A minibinder against an SRPBCC domain-containing protein

The starting design was a 76-residue minibinder with three helices and a leading loop, set against an SRPBCC domain-containing protein from a Dehalococcoidia bacterium.

Target: MNEVRLSVVLPLDQAAAFDLFTNRMSDWWPPDRKYTGPEATLHMEPSGRFWERGTDGAEVECGRVLDWSPPNRLVMDFYKGTDPDHPTRVTVSFVAESEGTRVAILHVPTAASLDLWESRAPLYVASWELCFTSLVAVA

Starting design: RARARIERENPELYEKMRELFRRIYEALREAGPSASEDEQIDIAGEVLKEFFGEPFDRGLVKFFYDSVKRYEELEQ

Structure prediction before any mutation:
Amino acid sequence: MNEVRLSVVLPLDQAAAFDLFTNRMSDWWPPDRKYTGPEATLHMEPSGRFWERGTDGAEVECGRVLDWSPPNRLVMDFYKGTDPDHPTRVTVSFVAESEGTRVAILHVPTAASLDLWESRAPLYVASWELCFTSLVAVA
Amino acid sequence: RARARIERENPELYEKMRELFRRIYEALREAGPSASEDEQIDIAGEVLKEFFGEPFDRGLVKFFYDSVKRYEELEQ
């Protein structure tokens, strides 16, 4: 399986890193990675919904939270780059290290998105690197 | 603030991304500086179609195109 894996150590404790990644996602998610415009906001609920909202009020479903385990782990079905009928799977781990918290992404297909994966994986590598560059800049 | 190092664990996939981006960049350069954004996105779409053997919807092509432009800026 051709998995997408990236990580970075942020100068934050685990709880702060988790909060930055989830509740503060709108502060760092790159504008050109948003479906509903550069000023769209991103919203993630522990109860399952992950979506974005444009300034015109349009909403687009971005995923579904499957495991919300602060400060350690987030698991979600992820629709960006596919659609809700073809979810991919993202696991985000937050591991304490001597100089901060390692935030790591593991992004894989599900059975529903397997046929799309070959063409999407290179975009996901690029997109997560751009996202992590922004995340580092605000951390 | 020191720049944190992003670590990658799949070098083959990363190299595939880089090859795709190089092909898009070269095609955009050959089109020249007067090509409109719409023309550039169409060019990127043709490169993607050739590279993967299937067409892409324009929204997804736009994400690839924007990624290429952003990578160029970050590498400078």

All structures and binding outcomes here were predicted by computation, and none was measured.

The binder's leading loop ran beside a target strand, its E7 and E9 forming backbone hydrogen bonds with the target's S7 and R5. Its first and third helices lay against the target's helical stretch from E118 to V136, and the third also reached the target's loop from D32 to Y35. Each step mutated the parent sequence, the best design up to that point. Mutations always refer to binder residues.

The first step evaluated E7→F + F52→K + L74→F. Predicted binding was far weaker than the parent sequence's, and the variant could not be placed reliably. Binder E7 had formed a salt bridge with target R102, F52 had rested on target S119, and L74 had grazed target L130. Losing the charge pair may have mattered, but the three effects could not be separated.

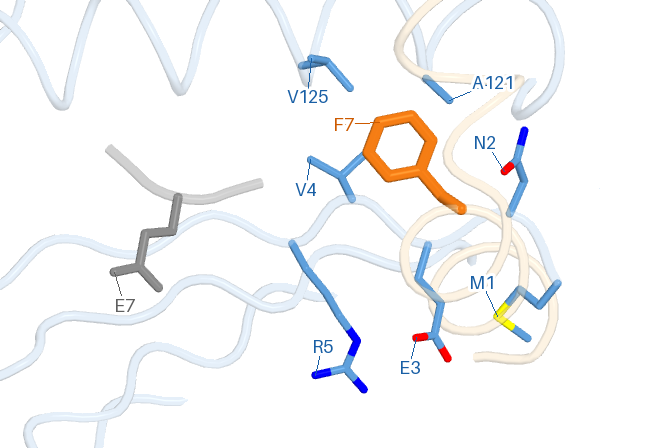
E7→F laid onto the parent's pose near target E3, V4 and R5, with the old side chain gray, the new one orange and target residues blue. Here and below, any dashes link polar atoms that lie close in one sampled model; the text follows the consensus of the predictions, so the two can differ.

According to the prediction, R8→S made the binder better at holding the target. The arginine had formed a salt bridge with target E129, whereas serine only brushed target R5 and L6. Binder I6 now reached target E129 and Y14 met target V125, although K16 left target P122. Removing a long side chain perhaps let its neighbors settle closer. This variant became the parent sequence.

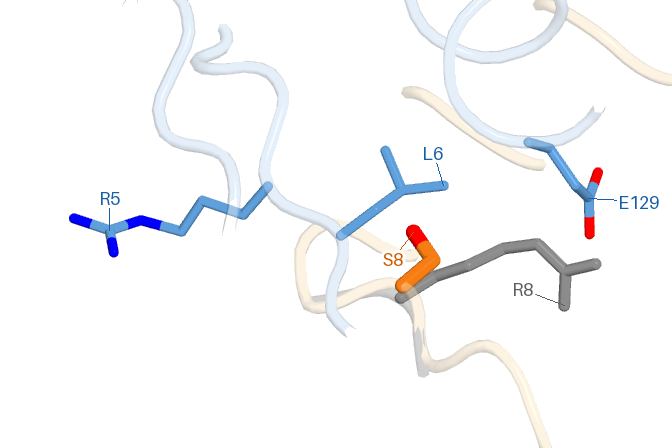
R8→S with target R5, L6 and E129.

E9→D + K16→G + R70→N was likely very detrimental to binding, and no dependable pose emerged. The mutations removed the charges that paired binder K16 with target E118 and binder R70 with target D32, and shortened the side chain lying on target R5. Glycine may also have destabilized the first helix.

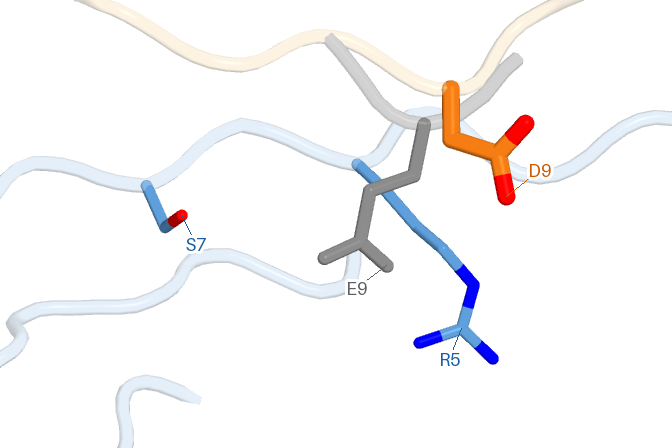
E9→D with target R5 and S7.

Next came R3→A + L13→F + F63→W, predicted to bind far more weakly, with its placement uncertain. Binder R3 had been peripheral, but L13 had nestled among target N2, V4, A121, P122 and V125, and F63 had lain against target R33, Y35 and L123. Either larger ring could have crowded its site.

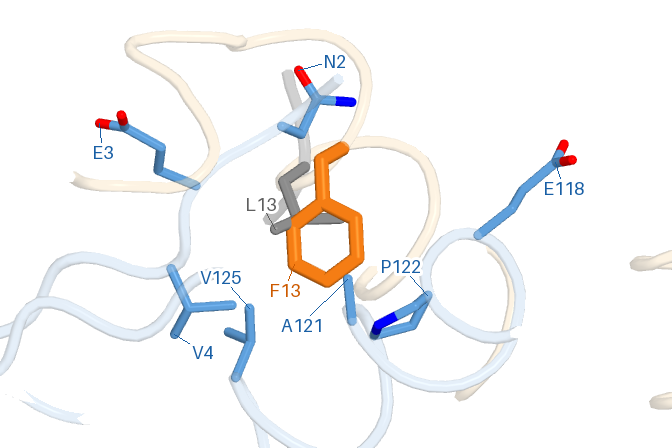
L13→F laid onto the parent's pose, among target V4, A121, P122 and V125.

In the prediction, N10→D + L13→Y + E54→D left the binder much worse at holding the target, again without a trustworthy pose. Binder N10 had hydrogen-bonded to the backbone of target E3, and E54 had only skimmed target S119. Both aromatic replacements of L13 fared badly, suggesting a pocket sized for leucine, though neither was tested alone.

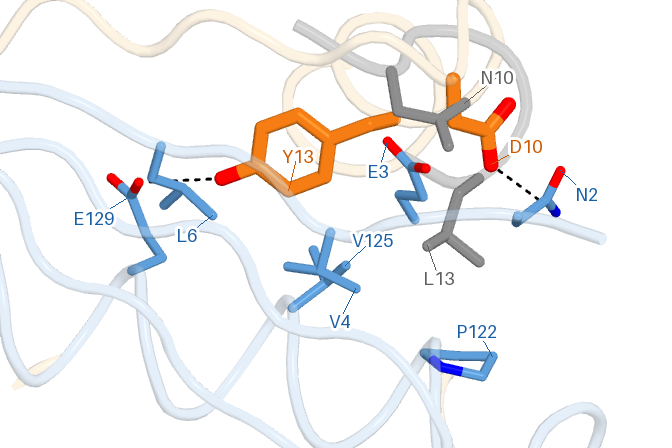
L13→Y and N10→D with target N2, E3, V4, P122 and V125.

E9→D + M17→W + F63→L was likely detrimental to binding. Binder D9 still touched target R5 but lacked the backbone hydrogen bond, and W17 kept target P122 and A126 while losing V125. L63 retained target L123 and hydrogen-bonded to the backbone of target R33, but gave up target Y35. Binder F21 also left target A126, so the cost may have been spread over several sites.

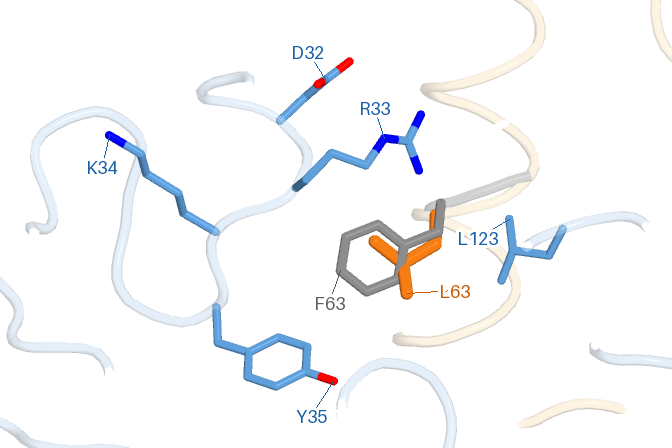
F63→L with target R33, Y35 and L123.

The following step tested R5→Y + K16→R + L60→R, and modelled binding was far weaker. Binder position 5 remained marginal, and R16 preserved the salt bridge to target E118. R60, however, put a positive charge beside target R120, where leucine had offered a nonpolar surface. Repulsion was a plausible cause, though not an isolated one.

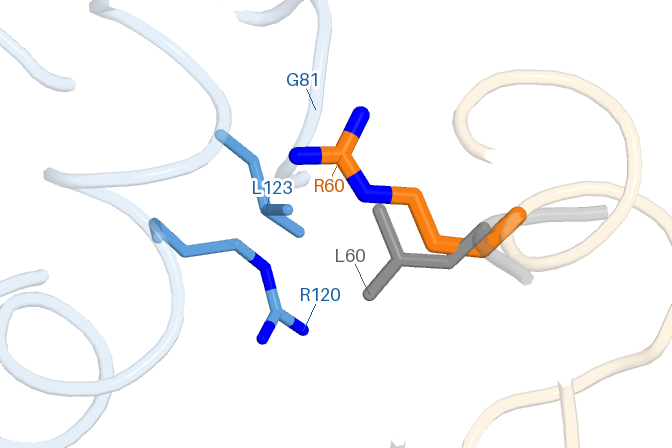
L60→R with target G81, R120 and L123.

By the prediction, G59→R made the binder about as good at holding the target as before. Glycine had made no lasting contact, while arginine lay against target Y35 and hydrogen-bonded to its backbone. Binder L13 meanwhile lost target N2. The added contact brought no clear gain, and the parent sequence stayed.

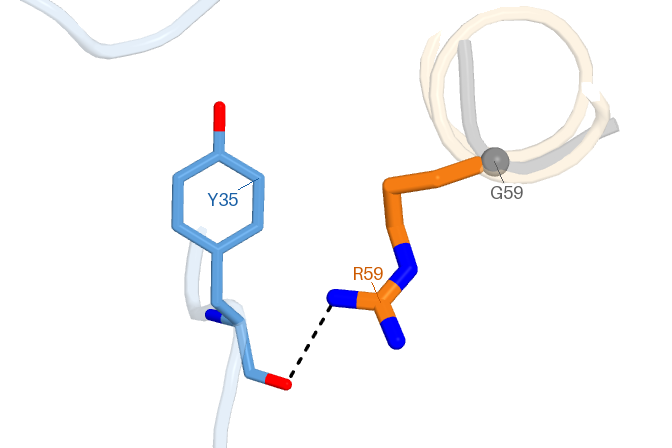
G59→R with target Y35.

A4→Q + E9→D + F56→Y was likely unfavorable for binding. Binder Q4 and Y56 kept their predecessors' contacts with target V136 and S119. D9 gained a salt bridge with target R5 but again lost the backbone hydrogen bond, hinting that strand pairing mattered more than the charge pair.

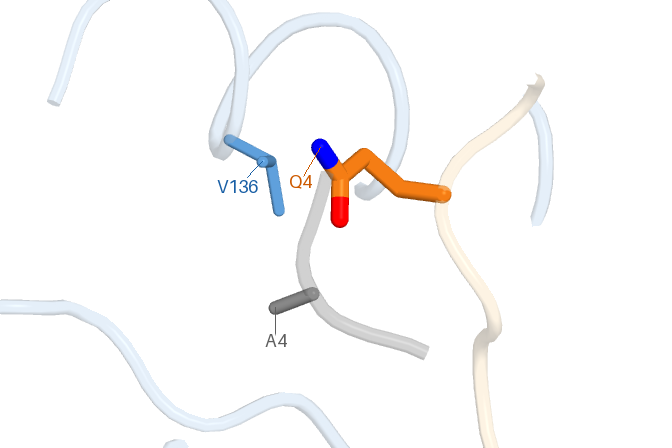
A4→Q with target V136, the old binder laid onto the new pose.

M17→N, evaluated alone, gave far weaker predicted binding. Methionine had covered target P122, V125 and A126. Asparagine hydrogen-bonded to the backbone of P122 but no longer reached A126. Binder L13 and Y14 also lost target V125, and binder Y71 lost target L130. A short amide seemed a poor substitute for a long, flexible chain on this nonpolar patch.

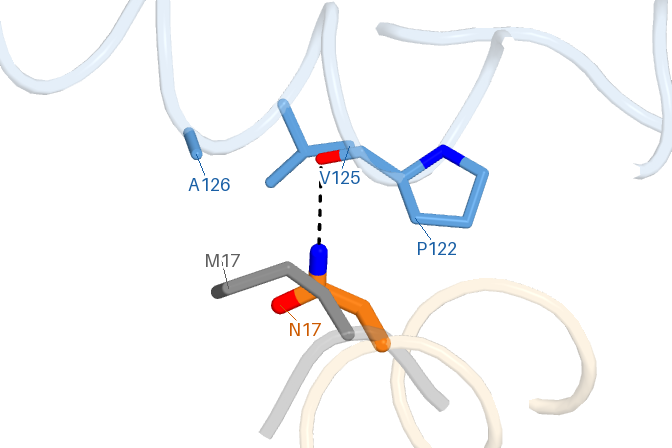
M17→N with target P122, V125 and A126.

The prediction had A4→V + F63→Q + Y71→F making the binder worse at holding the target. Binder V4 shifted from target V136 to V8 and F132. Q63 traded the ring's contacts for a backbone hydrogen bond to target R33. F71 stayed against target A126, E129 and L130, but without the hydroxyl that had bonded to E129. Which change was responsible was unclear.

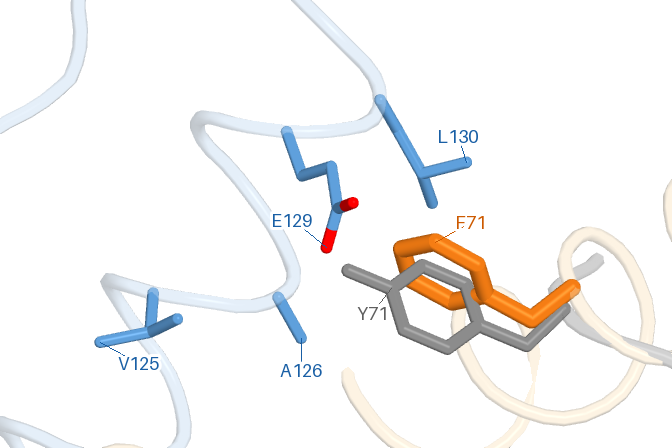
Y71→F with target A126, E129 and L130.

E54→L + F56→Y + S67→A was likely very harmful to binding. Binder L54 had no persistent partner, Y56 merely grazed target S119 and R120, and A67 could not make serine's hydrogen bond to target R33. Binder L60 also lost target R120, so the grip appeared to loosen at both target sites.

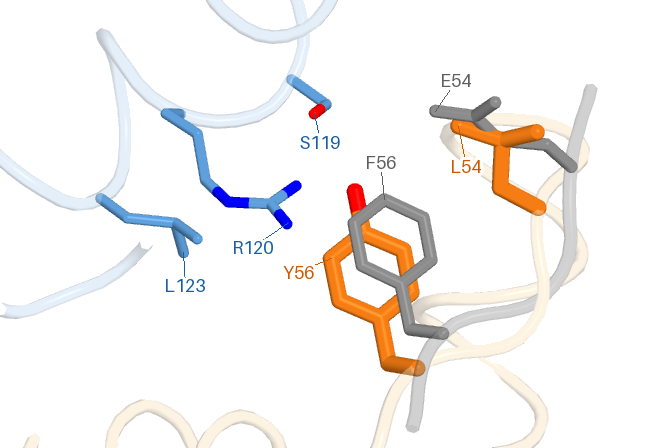
F56→Y and E54→L with target S119, R120 and L123.

Y14→E + M17→K + F63→D was evaluated next and predicted to bind more strongly. Binder K17 gave up target P122 and V125 but kept A126 and formed a salt bridge with target E129. Unlike asparagine, lysine has a long hydrocarbon stem, which may have let it cover the surface while delivering a charge. E14 lost tyrosine's contacts and sat near the like-charged target E129, and D63 held only a backbone hydrogen bond to target R33, so neither offered an obvious benefit. Binder K16, L20 and F52 gained target P122 as L13 lost it. All three mutations passed into the parent sequence, with no individual credit established.

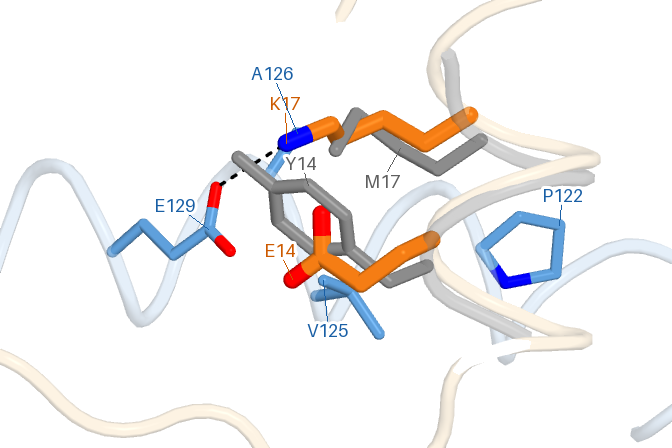
M17→K and Y14→E with target P122, V125, A126 and E129.

According to the prediction, G59→R + V61→A + Y71→F improved the binder's hold. Binder R59 rested on target Y35, position 61 stayed clear of the target, and F71 kept the ring contacts with target A126, E129 and L130 without the hydrogen bond. G59→R had earlier been neutral alone, and Y71→F had been part of a weaker variant. With K17 now pairing with target E129, the hydroxyl was perhaps dispensable, but the contacts did not fully explain the gain. This became the parent sequence.

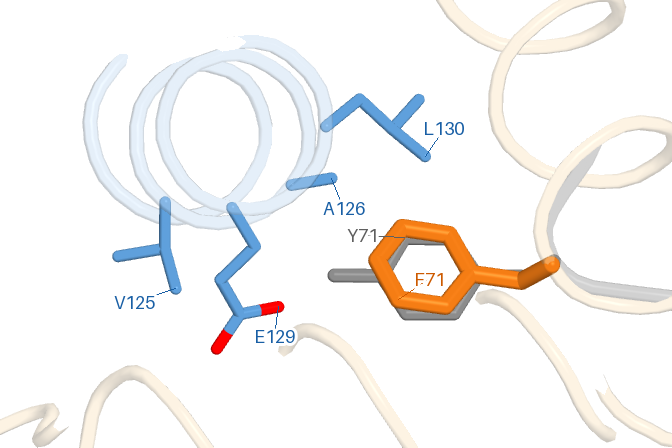
Y71→F with target V125, A126, E129 and L130.

I6→T + E54→D + F56→L was likely to weaken binding greatly. Binder I6 had lain against target V8, F132 and T133, whereas the smaller, polar threonine met L6 and F132. E54 had by now acquired a hydrogen bond to target S119 and a salt bridge with target R120, and the shorter aspartate made neither. L56 still touched target S119. Lost reach at binder positions 6 and 54 was a plausible explanation.

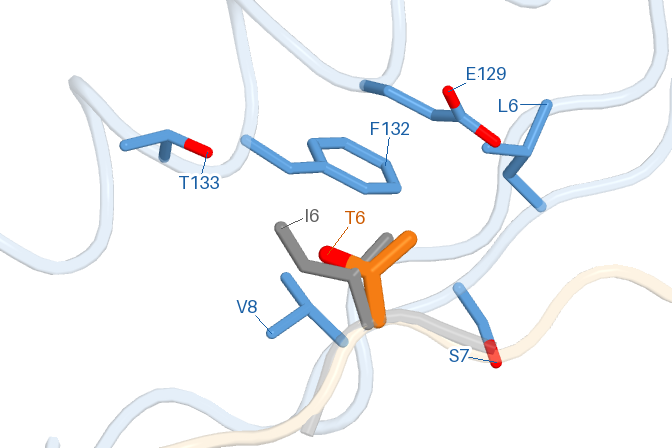
I6→T with target L6, V8, F132 and T133.

On evaluation, E15→R was predicted to bind about as strongly as the parent sequence. Neither side chain engaged the target, which probably explained why reversing the charge mattered so little. It was not retained.

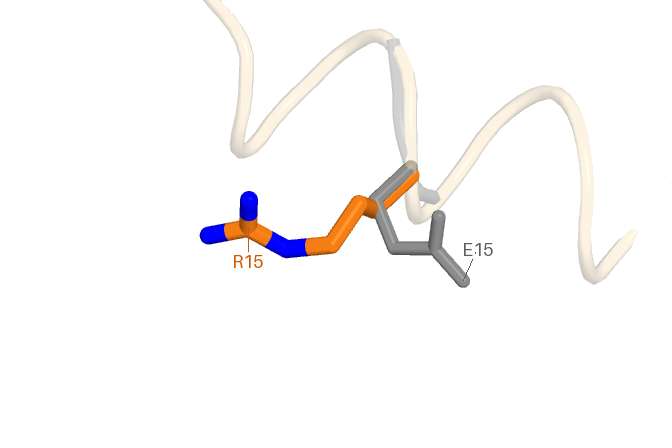
E15→R, with no target residue near enough to draw.

The prediction for I6→S + F56→Y + F71→S was a much poorer hold, with no reliable placement. Small polar serines replaced the binder's isoleucine beside target F132 and its ring beside target L130, while the ring near target S119 gained a hydroxyl. Stripping two hydrophobic contacts at once may have been too costly.

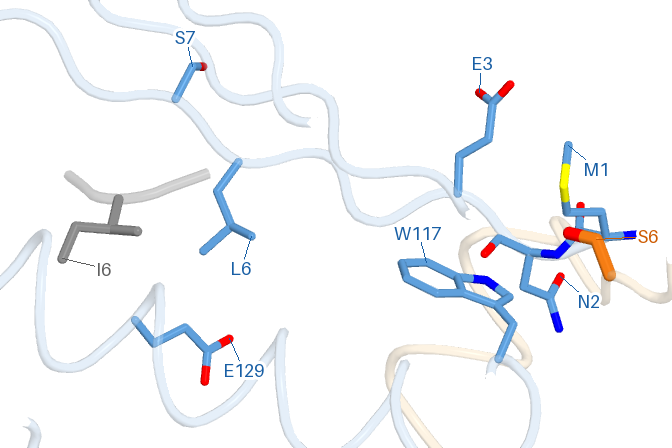
I6→S laid onto the parent's pose, near target L6, S7 and E129.

The best design overall carried R8→S + Y14→E + M17→K + G59→R + V61→A + F63→D + Y71→F. It was predicted to bind far better than the starting design, with a confidently modelled interface.

Final design: RARARIESENPELEEKKRELFRRIYEALREAGPSASEDEQIDIAGEVLKEFFGEPFDRRLAKDFYDSVKRFEELEQ

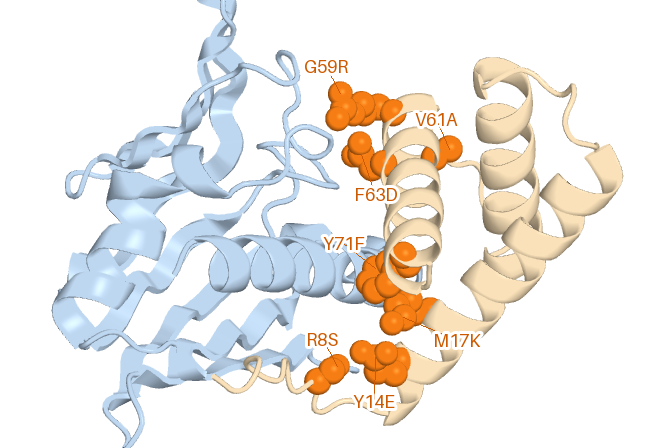
The final complex, with the target pale blue, the binder pale orange and side chains that differ from the start as orange spheres.

For this target, the predictions favored a binder that paired with the exposed strand and covered the nonpolar face of the neighboring helix. In the binder's loop, that meant E7 and E9 along target S7 and R5, isoleucine at 6 against target F132, and serine over arginine at 8. On the helical face, it meant leucine at 13 beside target V4 and V125, a long chain at 17, nonpolar L60 and F64 by target L123, and an aromatic ring at 71 by target L130. Around these, the favored design matched binder K17 to target E129, E7 to R102, E54 to R120 and R70 to D32, and binder S67 hydrogen-bonded to target R33. Binder position 63 did not require a ring, and 15 tolerated either charge.

The clearest substitution to avoid was asparagine at binder position 17. On the weaker evidence of combined mutations, the predictions also disfavored aromatics at 13, small polar residues at 6, aspartate at 9 or 54, replacement of F56, and a positive charge at 60 facing target R120.